# A nanobody against a Devosia response regulator

The target, a response regulator from an unclassified Devosia (possibly one domain of the protein): MMIPENCGVLVVEDEPLVALMIEDMLRDMGGAQIHVAHDQDSARASLEQHAPRLAVMDFNLGQNDSMSLVDACRGRGIAVIIASGYSADDLPLEVRTLPLLPKPFSFEQMSDAIAAALFGSGSA

The starting binder, a 118-residue nanobody: QVQLQESGGGLVQPGGSLRLSCIASGRISSIFLMGWFRQVPGKERTFVSGINVDSGYAYYVNSVKGRFTISRDRAKNTVYLQMNSLKPEDTAVYYCAARDEDTWRKYWGQGTQVTVSS

Predicted starting complex, target first:
Amino acid sequence: MMIPENCGVLVVEDEPLVALMIEDMLRDMGGAQIHVAHDQDSARASLEQHAPRLAVMDFNLGQNDSMSLVDACRGRGIAVIIASGYSADDLPLEVRTLPLLPKPFSFEQMSDAIAAALFGSGSA
Amino acid sequence: QVQLQESGGGLVQPGGSLRLSCIASGRISSIFLMGWFRQVPGKERTFVSGINVDSGYAYYVNSVKGRFTISRDRAKNTVYLQMNSLKPEDTAVYYCAARDEDTWRKYWGQGTQVTVSS
């Protein structure tokens, strides 16, 4: 499977059914340690409690963007995939170096983003 | 369009059981994930359980694990929620929900009341 069994994954998504769809995709790719957070505060708590190796996050969580959460993940060495609505132009240039998933995205698009995000991680 | 219709709610004593049903109809070929949410008056709907209708893989929030079982009947386009060991805090309106896998459009049923009281 694409995701190693011991690779914790954090999903940050404020809409519960979208979060479940993402979790379902990750399980199909071998994700066994999946944690879901619906806001920035619970996402930060999950970073401390579970120490994930991969994060899939909606860049816009309500009124605020996720830039500080992205920075927190990168500072911990966590691979980050950015999920966004239809407009990539709404994203800061510094997050455009990360794997990006335009919503709605397919299983294949998620698989490609994970490979890009974990490049070398699963084989190390 | 997709229509979801719930049934099976009612009044039950603590420790009792109920079985909810949700029948999906319409353009359902892209509906692979269905689930149940519940809502207490004055609060937002919260996720309870979901199922991939193709694989049968089930998802639960911690507060219902071991007490609730979600299942499906593909021939009838129906998802069930078996609710055992019911507690007063399970009292809510239960909504069936689905998302289209291709468009991510969300569909809701009209809800069915579950009341757990002595």

The site lay along a helical stretch of the target, with hydrophobic Pro16, Leu17, Val18, Leu20 and Met21 followed by charged Glu23, Asp24, Arg27 and Asp28. Loops contributed Glu15, Lys103, Pro104 and Phe105. Numbering is sequential along each chain, not by an antibody scheme.

All structures here were computed, so every effect on binding is a prediction rather than a measurement. Each candidate carried one mutation made on the running best, initially the starting nanobody.

## The binder's three loops

W104F changed the CDR3 tryptophan that lay against the target's Val18, Met21, Lys103, Pro104 and Phe105. With W104F in place, the target was predicted to be engaged less well than by the running best. The candidate could not be placed with confidence, leaving its contacts unknown. Phenylalanine is aromatic but smaller, and may not have spanned helix and loop as the indole did.

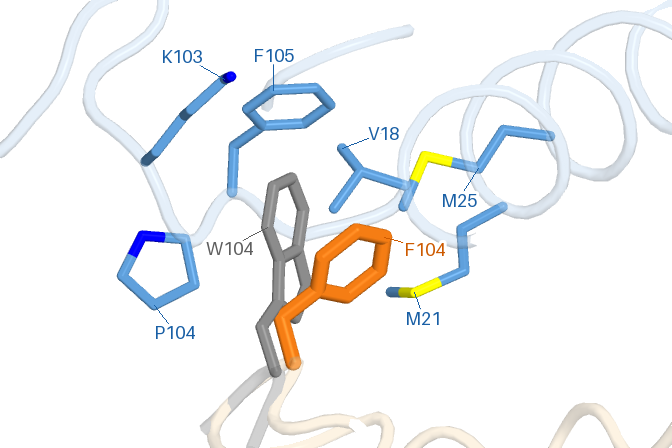
W104F laid onto the earlier pose, with the old side chain gray, the new one orange, and target Val18, Met21, Met25, Lys103, Pro104 and Phe105 blue. Only one of the repeated predictions is pictured each time, with dashes for its possible hydrogen bonds; only those that persist from model to model count as bonds in the text.

D102T replaced a CDR3 aspartate that only grazed the target's Pro104. Set against the running best, the variant was predicted to bind about the same. Threonine grazed that proline too, suggesting that the charge mattered little at this peripheral spot. The mutation was not carried forward.

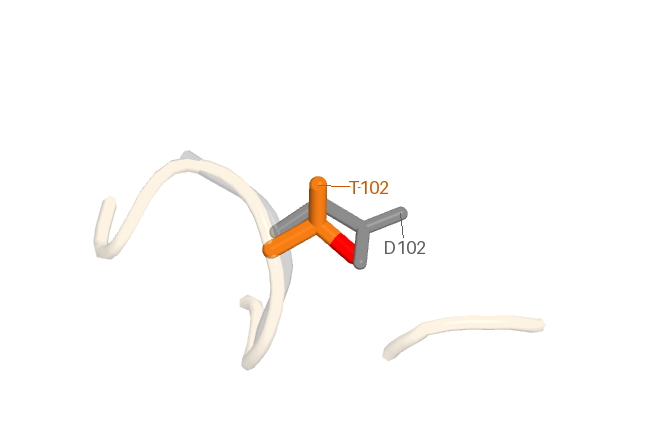
D102T, with no target residue close enough to be drawn.

In CDR1, L33F altered a leucine resting on the target's Leu20 and Met21. Carrying L33F, the nanobody was expected to be a far weaker binder than the running best. No reliable pose emerged. Both side chains are hydrophobic, so the likelier problem was fitting a broad, rigid ring against the helix.

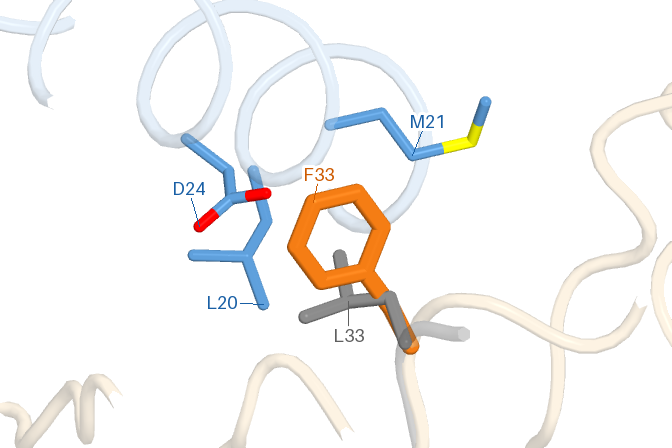
L33F on the earlier pose, beside target Leu20, Met21 and Asp24.

Y57M exchanged a CDR2 tyrosine that both lay against the target's Arg27 and hydrogen-bonded to it. Relative to the running best, the computed affinity was sharply lowered, and the binding geometry was uncertain. Methionine may have given up the polar contact while offering nothing to the charged residues nearby.

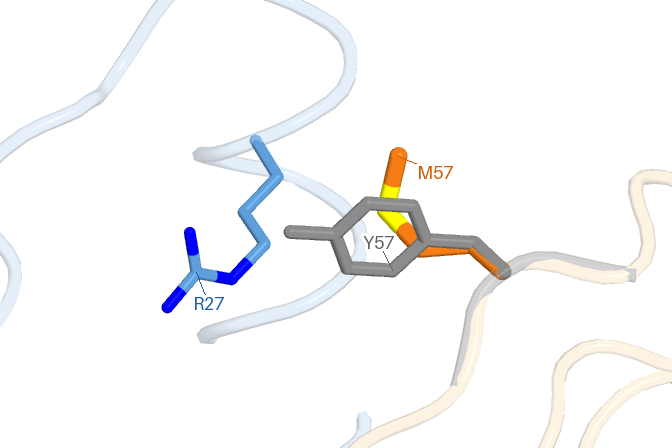
Y57M on the earlier pose, next to target Arg27.

G50R put a long, charged side chain on a CDR2 glycine that just brushed the target's Leu20. The predicted consequence was greatly weakened binding, without a trustworthy pose. Glycine has no side chain, so its faint contact could have concealed a space too tight for a large one.

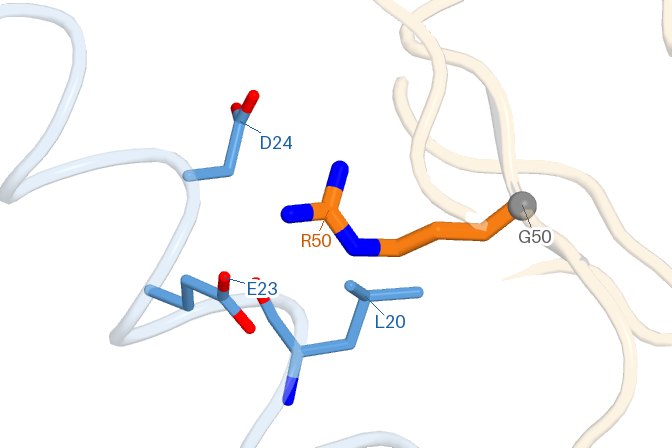
G50R on the earlier pose, near target Leu20, Glu23 and Asp24.

## CDR3 and the target loop around Pro104

W104S returned to the binder's tryptophan, which bridged target Val18 and Met21 and the loop from Lys103 to Phe105. When W104S was modeled, the complex was severely destabilized and its arrangement unresolved. A small, polar serine would presumably have left most of this largely nonpolar patch uncovered.

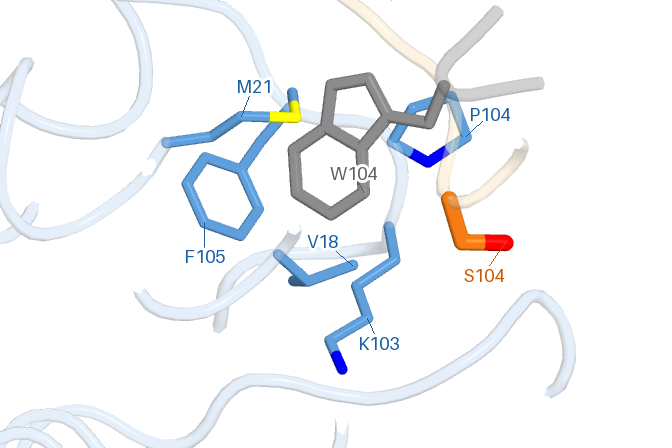
W104S on the earlier pose, facing target Val18, Met21, Lys103, Pro104 and Phe105.

W104V set a short, branched hydrophobe in place of the same tryptophan, opposite the same helix and loop. With valine there, the target was predicted to be engaged far less well than by the running best, again with no dependable pose. Hydrophobicity alone seemed insufficient. Phenylalanine had cost less than serine or valine, consistent with a need for a broad aromatic surface.

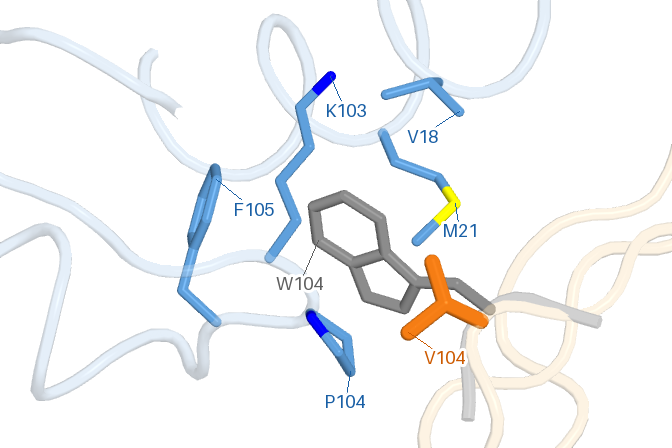
W104V on the earlier pose, facing target Val18, Met21, Lys103, Pro104 and Phe105.

Next door in the binder, T103I replaced a threonine in only glancing contact with the target's Pro104. Against the running best, this variant was predicted to bind much more weakly, and it could not be positioned reliably. So slight a contact did not explain the loss. Threonine's hydroxyl or small size may have helped shape CDR3.

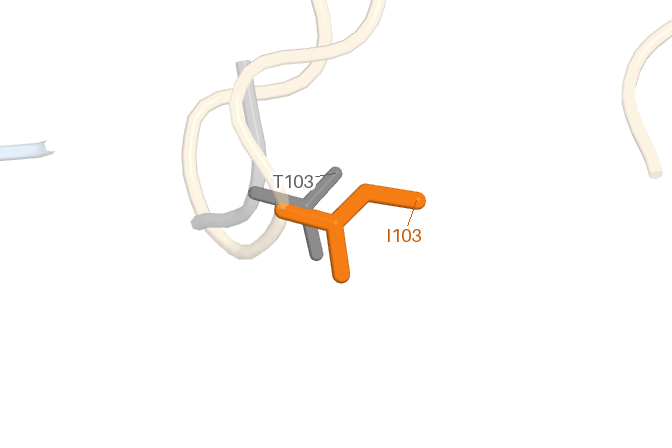
T103I on the earlier pose, with no target residue within drawing distance.

T103L substituted leucine for that threonine at the fringe of target Pro104. Carrying it, the nanobody was expected to be a weaker binder than the running best, though the drop was smaller than with isoleucine. Its pose was also uncertain. Both larger hydrophobes may have disturbed the loop presenting the binder's Trp104, but the contacts could not establish that.

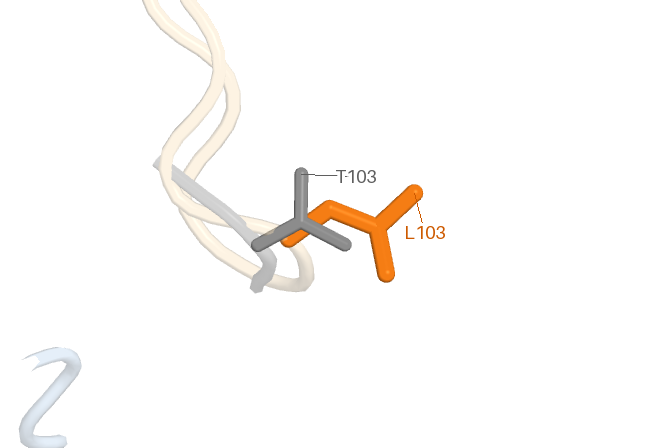
T103L on the earlier pose, with no target residue near enough to show.

## Polar contacts and their neighbors

Y57S shortened the binder's tyrosine that lay on and hydrogen-bonded to target Arg27. Predicted affinity was lowered relative to the running best, and no convincing pose was found. Serine retained a hydroxyl but probably held it too near the backbone to make the same contact. Why it cost less than methionine was unclear.

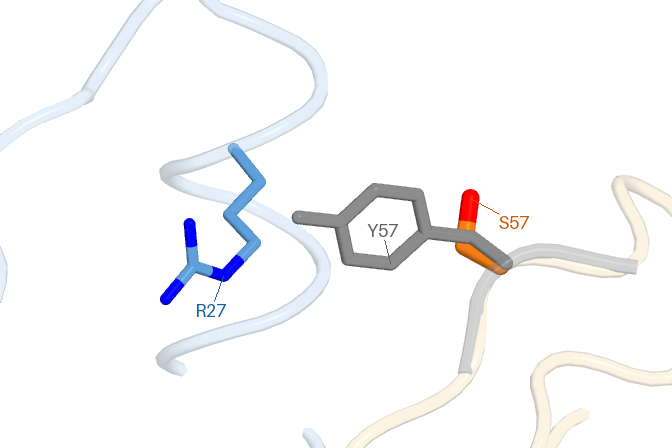
Y57S on the earlier pose, next to target Arg27.

N52S changed the CDR2 asparagine that hydrogen-bonded to the target's Asp24. The modeled consequence was a large weakening of binding, with the nanobody's placement left in doubt. Serine can also donate a hydrogen bond, but it is shorter and may have fallen short of the carboxylate.

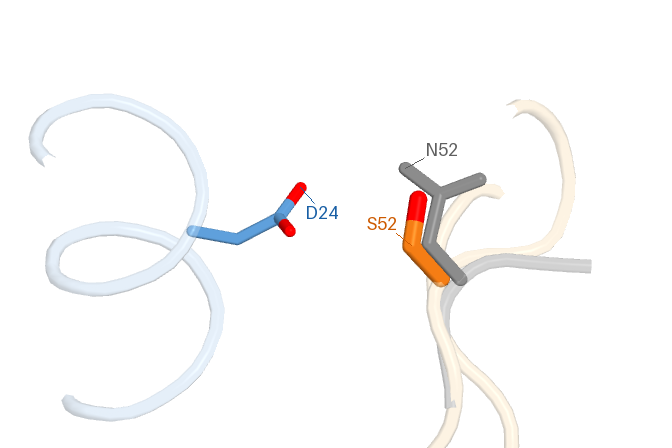
N52S on the earlier pose, opposite target Asp24.

In CDR3, K106R replaced a lysine that formed a salt bridge with the target's Glu15. When K106R was modeled, the complex was strongly destabilized, and its contacts could not be trusted. The positive charge was conserved, so the bulk or hydrogen-bonding geometry of the guanidinium group was the more plausible cause.

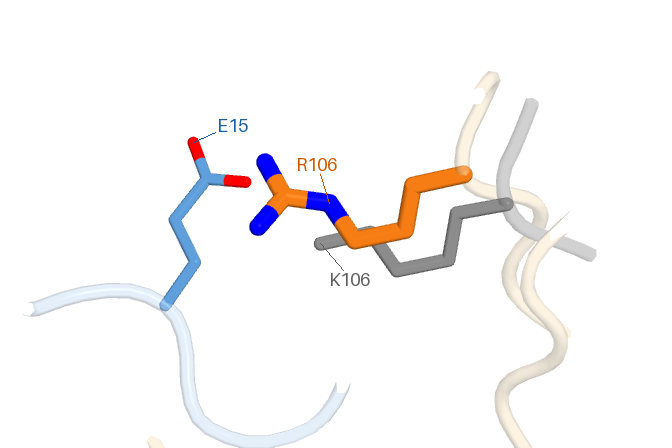
K106R, shown with target Glu15.

D100Y swapped a CDR3 aspartate that scarcely reached the target's Met21. With D100Y in place, predicted engagement of the target was far poorer than for the running best, and no pose was secure. The marginal contact offered no explanation, though a bulky ring or the missing carboxylate might have altered the loop.

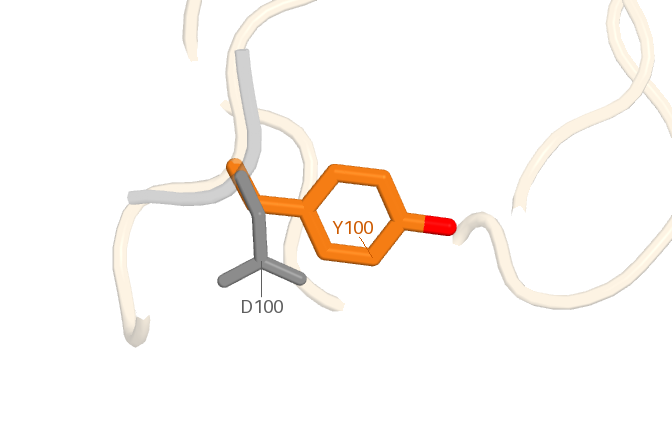
D100Y on the earlier pose, with no target residue close enough to appear.

Y57N put an amide in place of the binder's tyrosine, the packing and hydrogen-bonding partner of target Arg27. Compared with the running best, the variant was predicted to bind far more weakly, with an unreliable pose. As with serine, a short, neutral polar group apparently could not make up for the tyrosine's contacts.

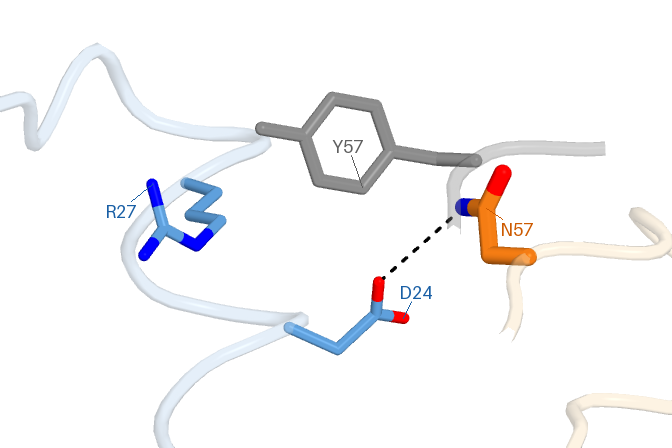
Y57N, shown with target Asp24 and Arg27.

G50M revisited the binder's glycine at the edge of target Leu20, this time with a flexible, uncharged side chain. Carrying G50M, the nanobody was expected to be a much weaker binder than the running best, and its position was ill defined. Since methionine and arginine fared alike, crowding or a backbone preference for glycine seemed likelier than a problem of charge.

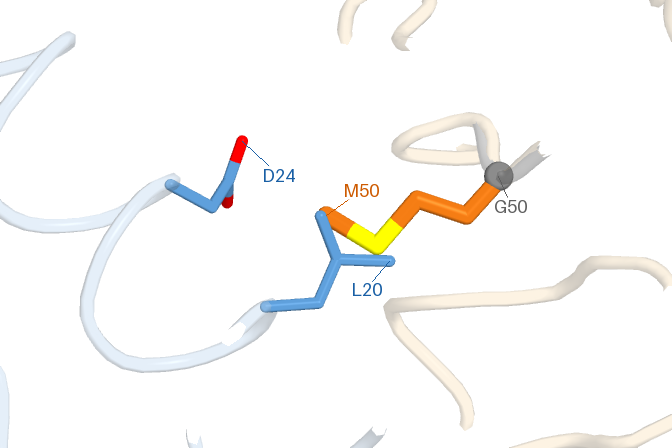
G50M on the earlier pose, near target Leu20 and Asp24.

Y57R introduced a positive charge where the binder's tyrosine had leaned on and hydrogen-bonded to target Arg27. Relative to the running best, the predicted affinity was raised. The binder's Arg57 still lay against Arg27, and it formed salt bridges with the target's Asp24 and Asp28. Those two carboxylates probably outweighed any repulsion between the arginines. Methionine, serine and asparagine had all lacked the charge to pair with them. This candidate became the running best.

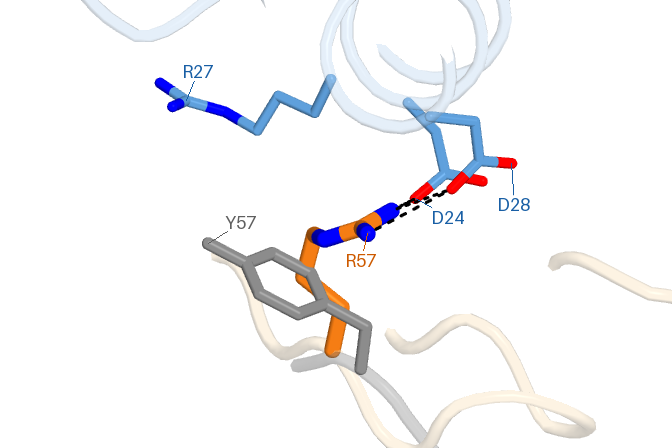
Y57R among target Asp24, Arg27 and Asp28.

## The hydrophobic face of the helix

On the Y57R background, L33I moved the branch point of the CDR1 leucine that sat on target Leu20 and Met21. The predicted consequence was strengthened binding. Ile33 kept both contacts and added the target's Leu17. Elsewhere, the binder's Phe47 picked up target Pro16 and Leu17, while its Tyr59 stopped packing against target Asp24. Isoleucine probably fitted the helix better without the extra bulk of phenylalanine, and L33I was carried forward.

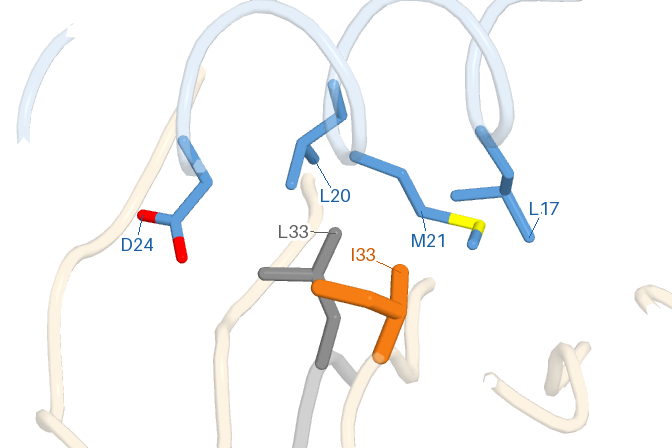
L33I against target Leu17, Leu20, Met21 and Asp24.

R99I, added to Y57R + L33I, replaced a CDR3 arginine that lay along target Glu15, Leu17, Val18 and Met21 and formed a salt bridge with Glu15. When R99I was modeled, the complex was greatly stabilized relative to the running best. Ile99 lost Glu15 but kept the three hydrophobic partners. The binder's Ile33 gained packing against target Asp24, and its Tyr59 against Asp24 and Arg27, while its Phe47 gave up target Pro16 and Leu17. The arginine had been holding a charge in largely nonpolar surroundings, and relieving that cost was probably worth more than the salt bridge. R99I was kept.

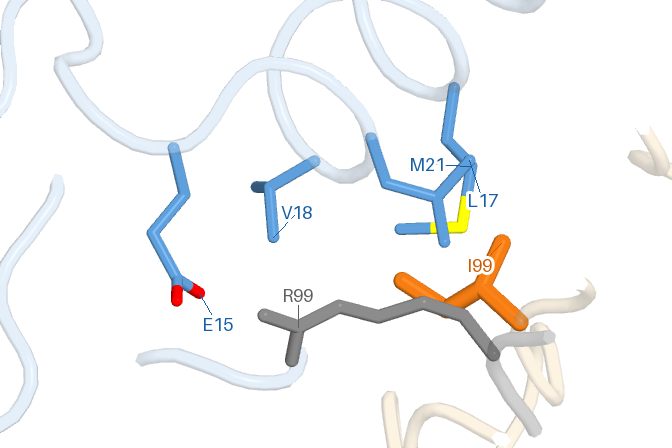
R99I beside target Glu15, Leu17, Val18 and Met21.

## The assembled interface

The best design overall was Y57R + L33I + R99I, which had a confidently modeled interface and was predicted to bind far better than the starting nanobody.

Its sequence: QVQLQESGGGLVQPGGSLRLSCIASGRISSIFIMGWFRQVPGKERTFVSGINVDSGRAYYVNSVKGRFTISRDRAKNTVYLQMNSLKPEDTAVYYCAAIDEDTWRKYWGQGTQVTVSS

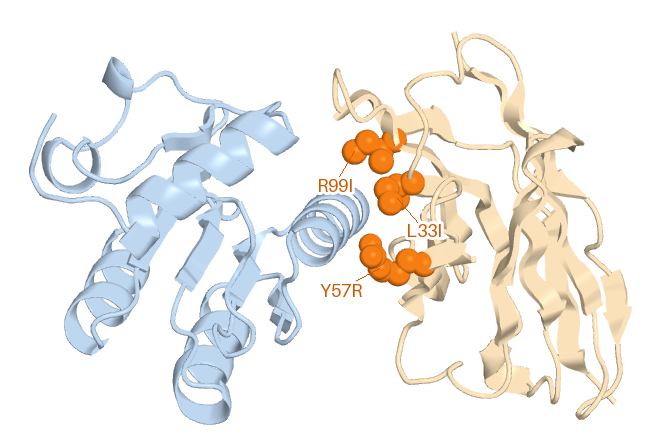
The whole final complex, with the target pale blue, the binder pale orange and the side chains that differ from the start as orange spheres.

The predictions favored compact, branched hydrophobes against the nonpolar face of the helix: binder Ile33 on target Leu20 and Met21, and binder Ile99 on target Leu17, Val18 and Met21. The binder's Trp104 extended that cover to the target loop from Lys103 to Phe105, and no smaller residue tried matched it. Framework Phe37 lay on target Pro16 and Leu17, and Phe47 on target Leu20, though neither was varied.

At the charged end of the site, the predictions favored arginine at binder position 57, reaching target Asp24 and Asp28, and asparagine at 52, hydrogen-bonded to Asp24. The binder's untested Tyr59 also hydrogen-bonded to Asp24 and lay across target Leu20, Glu23 and Arg27. Lysine was preferred to arginine at binder position 106, where it finally rested against target Glu15 and Leu17.

The changes to avoid, by these predictions, were large side chains at binder position 50, phenylalanine at 33, tyrosine at 100, larger hydrophobes at 103, and methionine or short neutral residues at 57. Slight contact did not mean freedom to mutate, since among the marginal positions only 102 tolerated its substitution. Overall, the models favored positive charge beside the target's pair of aspartates and well-fitted nonpolar side chains over its hydrophobic patch, even at the price of a salt bridge.